Side-chain changes in a nanobody against a c-type cytochrome

The nanobody covered a patch of helices and adjoining loops on a c-type cytochrome from Erythrobacteraceae, a surface where aliphatic and aromatic side chains lie among charged ones. All structures here were computed, and every effect on binding reflects a prediction model's assessment of the interface, with nothing measured.

Target sequence: MKGLIAFAGLASLAAGTAYAVTPDDRVAAGQKVFEAKCALCHAKVGTGTMMLARRLGEADAMLANRKDLDPSYVEAVVRHGIGSMPAITRVEVSDEQLGQIAAYLTRNNPEEK

Starting nanobody: QVQLQESGGGLVQAGGSLRLSCTVSGRSFRFGTIGWFRQAAGKGREFVAAMEPAFGITYHTDSVKGRFTISKDSAKNTMYLQMNSLKPEDTAVYYCAHQPPLSNPRPPENYDNWGQGTQVTVSS

In silico complex, binder last:
């Protein structure tokens, strides 16, 4: 008399789907972070926009409309500050969020080879 | 490799005006800061003025404040130094130079690319 109780456990492999972040997704995320963290000073009626308009003229005052910013320079300026714009810490804006802001602010740049 | 070329130097009487131009190679114009320095005979290079062109932030040494104005034409990758009310002590070779972003724009040591210079002579 042999009683063998074999319980075959079904191992379910759940295949996780990897969600790829597209450039448009980064730009959209960057716009939201810019609006939340930057727009008090850099929206249409902010102090930052007013100071840029005095130095550069109205056409170049809205950062969100620029076509001539470099993404790594945007990141460096945000971290370091420039002129009367203070440095912004990683507690306030993470490195990922800063990359998203830079993607947003440079979205209108012409392509270069 | 950043390339810079000055023009507009010359001889002018005291009280007169000159405009210097500095043309900068491509992408370097929108990165960092472009500065003007001057070197009188037998002296070191002295900071005169600078601009960070992306955001229009300007710097001047005290002795030229109110007399010299720095401006840009981004379409031509060109920085200008308008020099008014010129004095004999403004006589020097004027250099434009480029530094990478976020350094102090006043020490000449912080600039890694230099133009050839243009002579400004102010007679009394």
């Amino acid at each position: 008399m042999k009683g063998l109780i074999a319980f075959a456990g079904l191992a379910s492999l759940a295949a996780g789907t990897a969600y790829a972040v597209t450039p448009d997704d980064r730009v959209a995320a960057g716009q939201k972070v810019f609006e939340a963290k930057c727009a008090l000073c850099h929206a249409k009626v902010g102090t930052g926009t007013m100071m840029l308009a005095r130095r550069l003229g109205e056409a170049d005052a809205m950062l969100a409309n620029r076509k001539d910013l470099d993404p790594s320079y945007v990141e460096a300026v945000v971290r370091h500050g420039i002129g009367s714009m203070p440095a912004i810490t990683r507690v306030e804006v993470s490195d990922e969020q800063l990359g998203q802001i830079a993607a947003y602010l440079t979205r209108n740049n012409p392509e270069e080879k | 490799q950043v390339q810079l070329q000055e023009s507009g130097g010359g001889l002018v009487q005291a009280g007169g005006s000159l405009r210097l131009s500095c043309t900068v190679s491509g992408r370097s114009f929108r990165f960092g800061t472009i500065g003007w320095f001057r070197q009188a005979a037998g002296k070191g290079r002295e900071f005169v003025a600078a601009m960070e062109p992306a955001f229009g932030i300007t710097y001047h040494t005290d002795s030229v404040k109110g007399r010299f104005t720095i401006s840009k034409d981004s379409a031509k990758n060109t920085m200008y130094l308008q020099m008014n009310s010129l004095k004999p002590e403004d006589t020097a070779v004027y250099y434009c130079a480029h530094q990478p972003p976020l350094s102090n724009p006043r020490p000449p040591e912080n600039y890694d690319n230099w133009g050839q210079g243009t002579q400004v002579t102010v007679s009394s």

Residues are numbered sequentially along each chain, not by an antibody scheme. In the starting model, the nanobody's CDR2 laid Phe55 against the target's Leu52, Leu63, Leu69, Tyr73, Val77 and Ile82, while its Glu52 hydrogen-bonded to the target's Tyr73. From CDR3, Leu102 met the target's Ala76, Val77 and His80. CDR1 faced the acidic residues, with Arg27 forming a salt bridge to the target's Glu112. Each candidate was made from, and compared with, the best design up to that point, called the parent. All changes were in the nanobody.

1. A54V made predicted binding stronger. Ala54, in CDR2, had made a backbone hydrogen bond to the target's Arg66 and rested against its Tyr73, and valine kept both interactions. With the partners unchanged, the gain may have come from a branched side chain fitting more snugly beside the ring. This candidate became the parent.

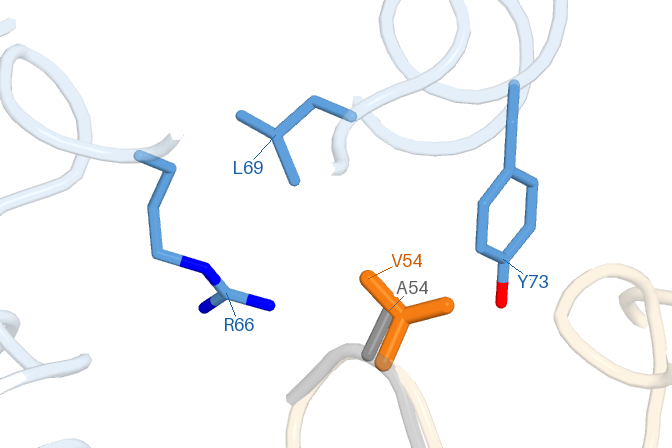
A54V beside the target's Arg66, Leu69 and Tyr73, with the old side chain gray, the new one orange and target residues blue. Only one of the repeated predictions is pictured each time, with dashes for its possible hydrogen bonds; a bond that most other predictions lack is treated as absent in the text.

2. F31Y left predicted affinity essentially unchanged. In CDR1, Phe31 had lain against the target's Asp70 and Tyr73, whereas tyrosine touched Ser72 and Tyr73. The added hydroxyl made no evident hydrogen bond, and the exchange of neighbors seemed to be an even trade. The parent kept phenylalanine.

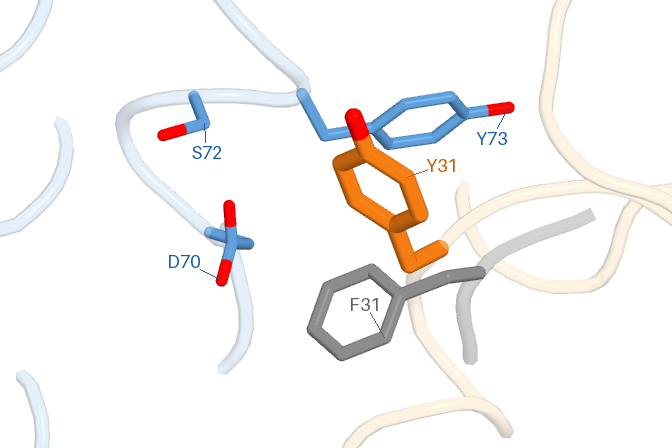
F31Y with the target's Asp70, Ser72 and Tyr73.

3. G56R/L102Q was a poorer predicted binder. Arginine reached the target's Leu56, which Gly56 of CDR2 had only grazed. In CDR3, however, glutamine held no consistent contact where Leu102 had covered the target's Tyr73, Ala76, Val77, His80 and Ile82. The nanobody's Phe55 also lost the target's Val77. A polar amide is a plausible mismatch for that largely nonpolar patch, but the pair did not show which change cost more. Neither was kept.

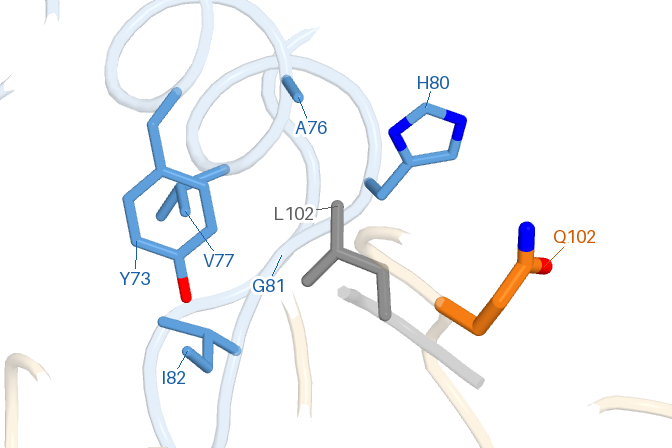
L102Q with the target's Tyr73, Ala76, Val77, His80 and Ile82.

4. With F31T, predicted affinity was higher. Threonine stayed against the target's Asp70 but gave up the contact that Phe31 had made with Tyr73. A ring was evidently dispensable here, and a small polar side chain may be a more comfortable neighbor for a carboxylate. The parent now carried A54V/F31T.

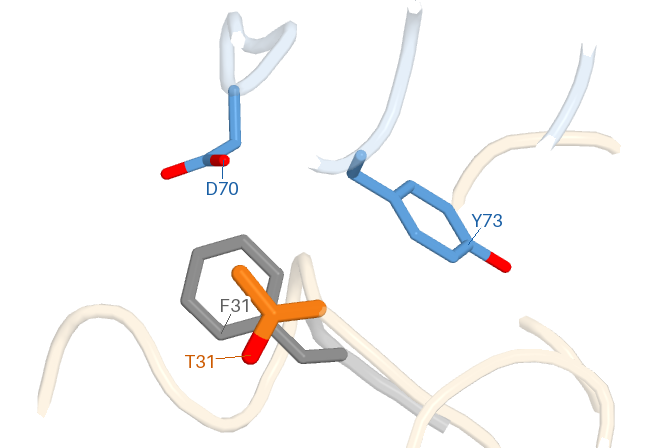
F31T next to the target's Asp70 and Tyr73.

5. R30V weakened predicted binding. Arg30 of CDR1 had leaned on the target's Asp68, which the shorter valine scarcely reached. No salt bridge had been assigned to this pair, but a long, positive side chain probably suited the acidic loop better than a short, nonpolar one. Arginine stayed.

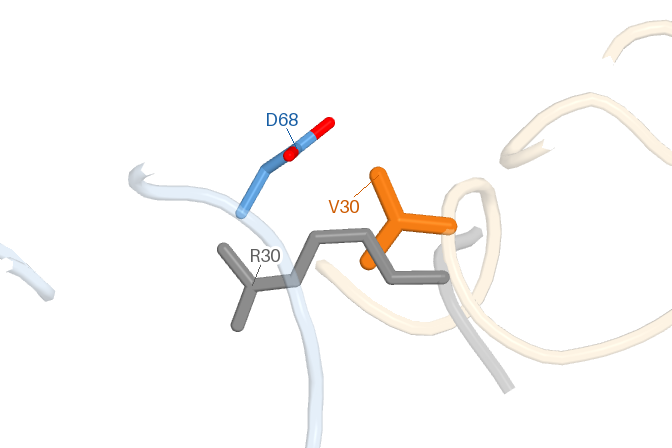
R30V near the target's Asp68.

6. Predicted affinity was lower for G32I. Gly32, also in CDR1, had just brushed the target's Tyr73, and isoleucine found no lasting partner. The extra bulk bought nothing, and a β-branched residue may have restricted a backbone that needed glycine's freedom. The change was dropped.

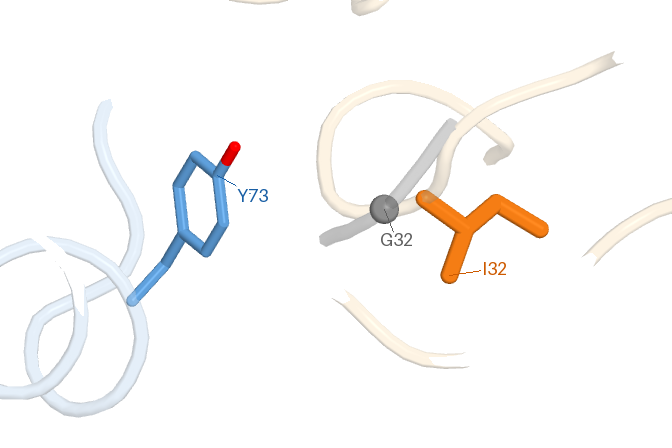
G32I near the target's Tyr73.

7. I57F was about as good a predicted binder as the parent. In CDR2, Ile57 had touched the target's Ile82, and phenylalanine extended this to Arg55 and Gly83. Meanwhile, the nanobody's Phe55 lost its own contact with Ile82. The position had room for a ring, but the wider reach brought no net benefit, so the parent stood.

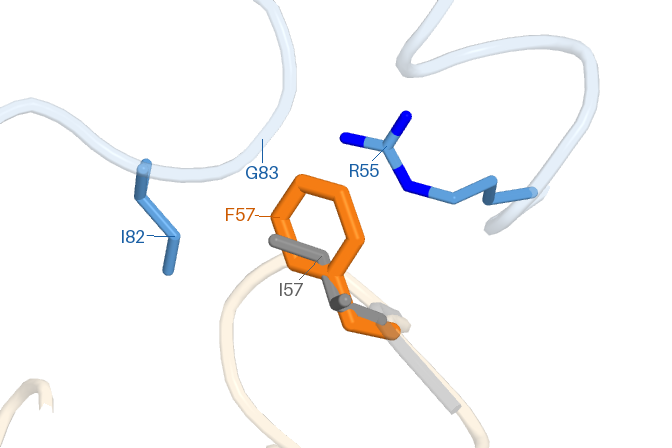
I57F with the target's Arg55, Ile82 and Gly83.

8. F55W gave weaker predicted binding. Tryptophan preserved the backbone hydrogen bond to the target's Arg55 and the contacts with Leu69, Tyr73, Val77 and Ile82, but met Leu63 in place of Leu52. The nanobody's Glu52 also came away from the target's Ile82. The larger indole presumably sat differently in this hydrophobic pocket and disturbed the fit around it. Phenylalanine was retained.

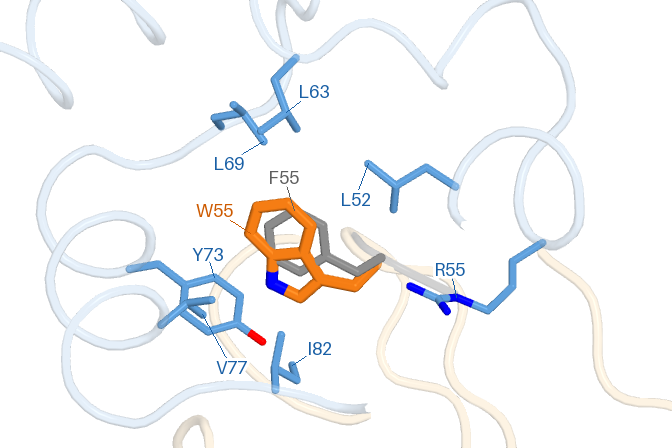
F55W among the target's Leu52, Arg55, Leu63, Leu69, Tyr73, Val77 and Ile82.

9. G56R, this time alone, lowered predicted affinity. Where glycine had hardly met the target, arginine lay against Leu56 and hydrogen-bonded to the backbone of Arg55. Next door, though, the nanobody's Phe55 lost the target's Leu69. New contacts at the rim apparently failed to pay for a disturbance in the pocket, and the change was discarded. It may therefore have contributed to the decline in candidate 3 as well.

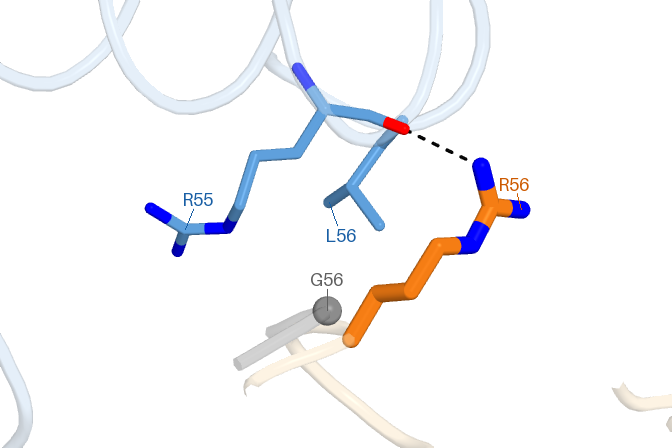
G56R with the target's Arg55 and Leu56.

10. The pair R30W/I57Q was a poorer predicted binder. Tryptophan abandoned the target's Asp68 without settling elsewhere, while glutamine kept Ile82 and added Gly83. The nanobody's Thr31 picked up the target's Tyr73 and its Phe55 picked up Leu63, but its Leu102 lost Ile82. Removing Arg30 had already proved costly, making it a reasonable suspect, although glutamine was never tested alone. The parent was unchanged.

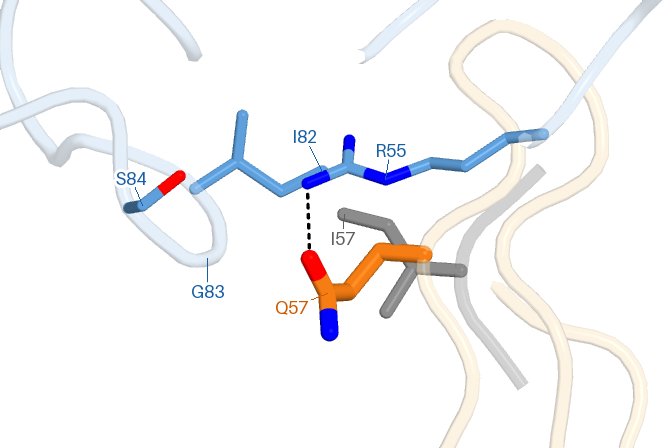
I57Q with the target's Arg55, Ile82, Gly83 and Ser84.

11. Predicted binding was stronger with I57L/L102P. Leu57 spanned the target's Arg55, Ile82 and Gly83, where isoleucine had reached only Ile82. Pro102 kept the target's Ala76, Val77 and His80 while releasing Ile82. Elsewhere, the nanobody's Thr31 gained the target's Tyr73 and its Phe55 lost Ile82. Proline may have stiffened CDR3 while still offering a nonpolar face to the helix, and leucine may have fitted its site better, but their contributions could not be separated. Both joined A54V/F31T in the new parent.

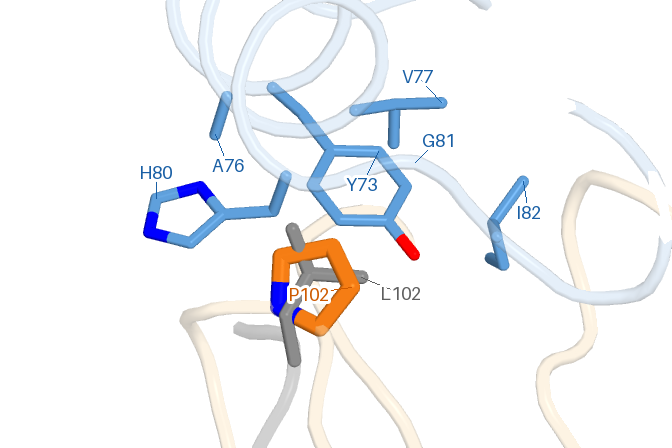
L102P with the target's Tyr73, Ala76, Val77, His80 and Ile82.

12. T31Y/P102L reduced predicted affinity. Tyr31 touched the same target residues as threonine, Asp70 and Tyr73, while Leu102 held Ala76 and His80 but missed Val77. The result agreed with the earlier preference for threonine over a ring at position 31, so it could not establish the value of proline by itself. Both changes were set aside.

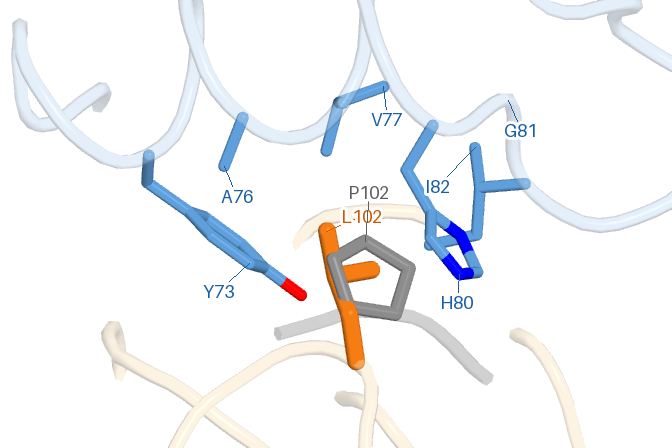
P102L with the target's Tyr73, Ala76, Val77, His80 and Ile82.

13. For E52F, predicted binding was far weaker. Glu52 of CDR2 had hydrogen-bonded to the target's Tyr73 and lain against both that ring and Ile82. The variant could not be placed reliably on the target, so its contacts were unknown. Phenylalanine cannot supply that hydrogen bond, and its bulk may also have crowded the center of the interface. Glutamate remained.

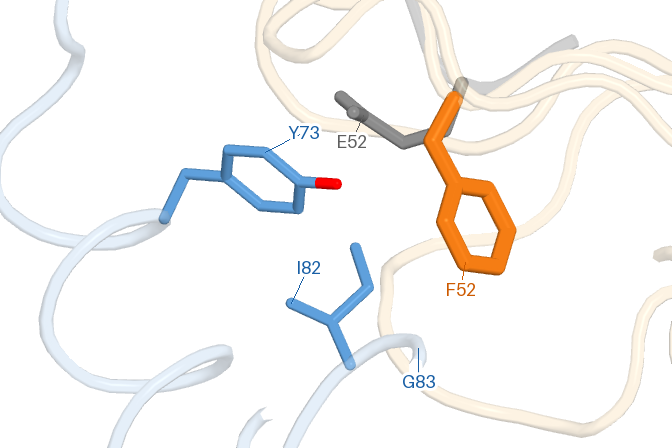
E52F laid onto the parent's pose, with the target's Tyr73, Ile82 and Gly83.

14. G32I, repeated on the current parent, was a much poorer predicted binder. Isoleucine again made no persistent contact in place of glycine's light touch on the target's Tyr73. This time the nanobody's Arg27 also lost a salt bridge, which in this parent ran to the target's Asp70. That suggested a wider rearrangement of CDR1, and glycine was kept.

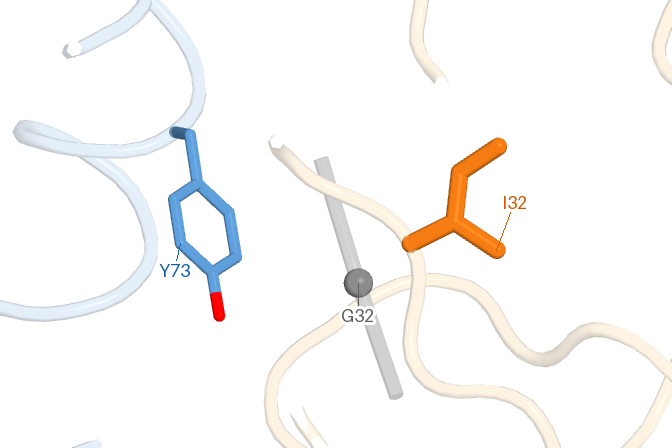
G32I on the later parent, near the target's Tyr73.

15. Predicted affinity fell with F55Y. Tyrosine kept the target's Leu52 and the backbone hydrogen bond to Arg55, and leaned on Arg55 and Ile82, but it lost Leu63, Leu69, Tyr73 and Val77. Other nanobody residues shifted too. Arg27, Arg30 and Pro102 gained the target's Glu112, Asp68 and Tyr73, respectively, while Thr31 lost Tyr73, Leu57 lost Gly83 and Pro102 lost His80. A hydroxyl is costly to bury among nonpolar groups, which may explain the displaced ring. The parent kept Phe55.

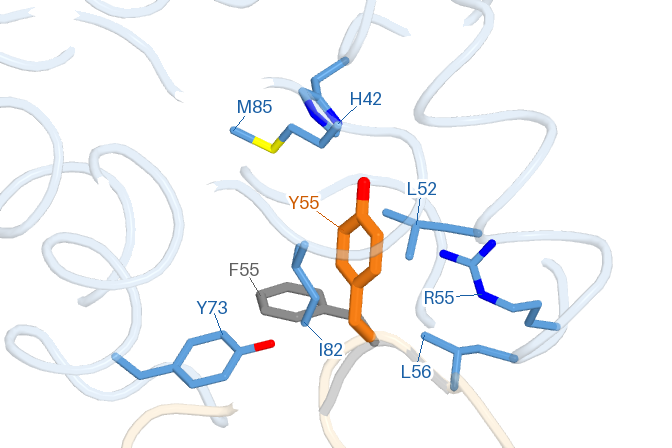
F55Y with the target's His42, Leu52, Arg55, Leu56, Tyr73, Ile82 and Met85.

16. G56A/P102Q led to weaker predicted binding. Alanine made contact with the target's Leu56, but glutamine retained only His80 from proline's patch, leaving Ala76 and Val77. The nanobody's Phe55 lost the target's Tyr73. As in candidate 3, a side chain at position 56 accompanied a polar residue at 102, so the blame could not be divided. Neither was carried forward.

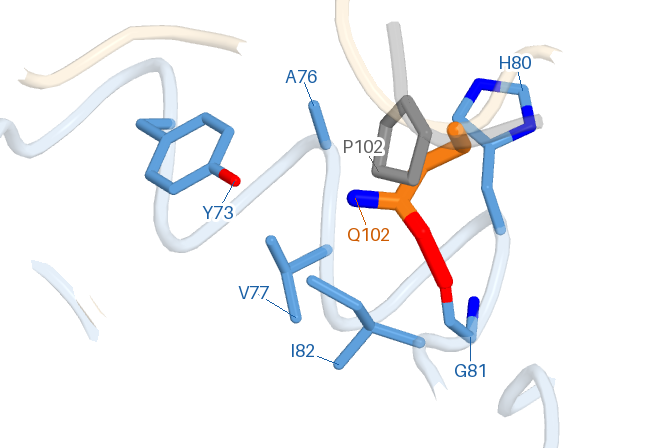
P102Q with the target's Tyr73, Ala76, Val77, His80 and Ile82.

17. P53K/L57P lowered predicted affinity sharply. In the parent's CDR2, Pro53 had only skimmed the target's Leu56, while Leu57 covered Arg55, Ile82 and Gly83. The variant gave no trustworthy binding geometry, leaving no contacts to interpret. Removing one proline and introducing another could have reshaped the loop that carried Phe55, though either change might have been responsible. The parent was retained.

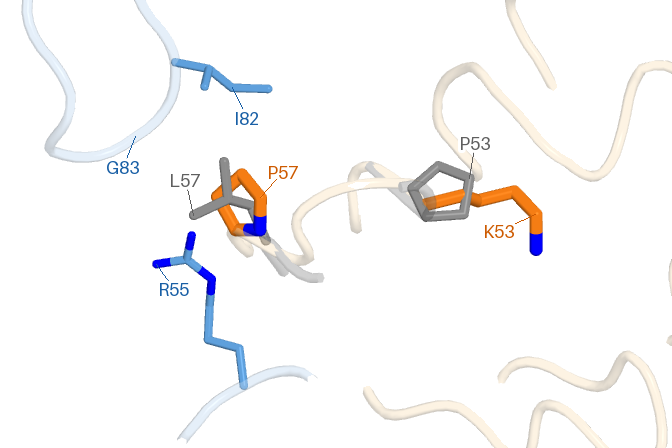
P53K/L57P, shown with the target's Arg55, Ile82 and Gly83.

The best design overall was candidate 11, carrying F31T/A54V/I57L/L102P. It was a far better predicted binder than the starting nanobody, and its interface was modelled with confidence.

Final nanobody: QVQLQESGGGLVQAGGSLRLSCTVSGRSFRTGTIGWFRQAAGKGREFVAAMEPVFGLTYHTDSVKGRFTISKDSAKNTMYLQMNSLKPEDTAVYYCAHQPPPSNPRPPENYDNWGQGTQVTVSS

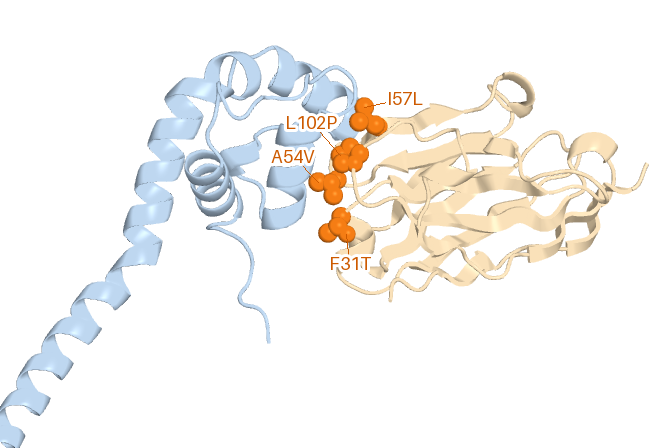
The final complex, with the target pale blue, the nanobody pale orange and side chains that differ from the start as orange spheres.

The predictions favored an interface built around CDR2. At nanobody position 55, phenylalanine suited the pocket formed by the target's Leu52, Leu63, Leu69, Tyr73 and Val77 better than tryptophan or tyrosine. The target's Tyr73 was best served by glutamate at 52 as a hydrogen-bond partner and valine at 54 against its ring. The best design also used nonpolar leucine at 57 over the target's Arg55, Ile82 and Gly83, and proline at 102 against Ala76, Val77 and His80, although these were supported as a pair.

Along the target's acidic edge, the models favored a small, polar threonine at nanobody position 31 and arginine at 30, with Arg27 bridging to the target's Asp70 in the final complex. They argued against replacing the nanobody's Gly32 or Gly56 and against putting a ring in place of Glu52. Less directly, they discouraged glutamine at 102 and moving prolines within CDR2. Extra contacts at the rim were no guarantee of stronger predicted binding, particularly when the fit of Phe55 suffered.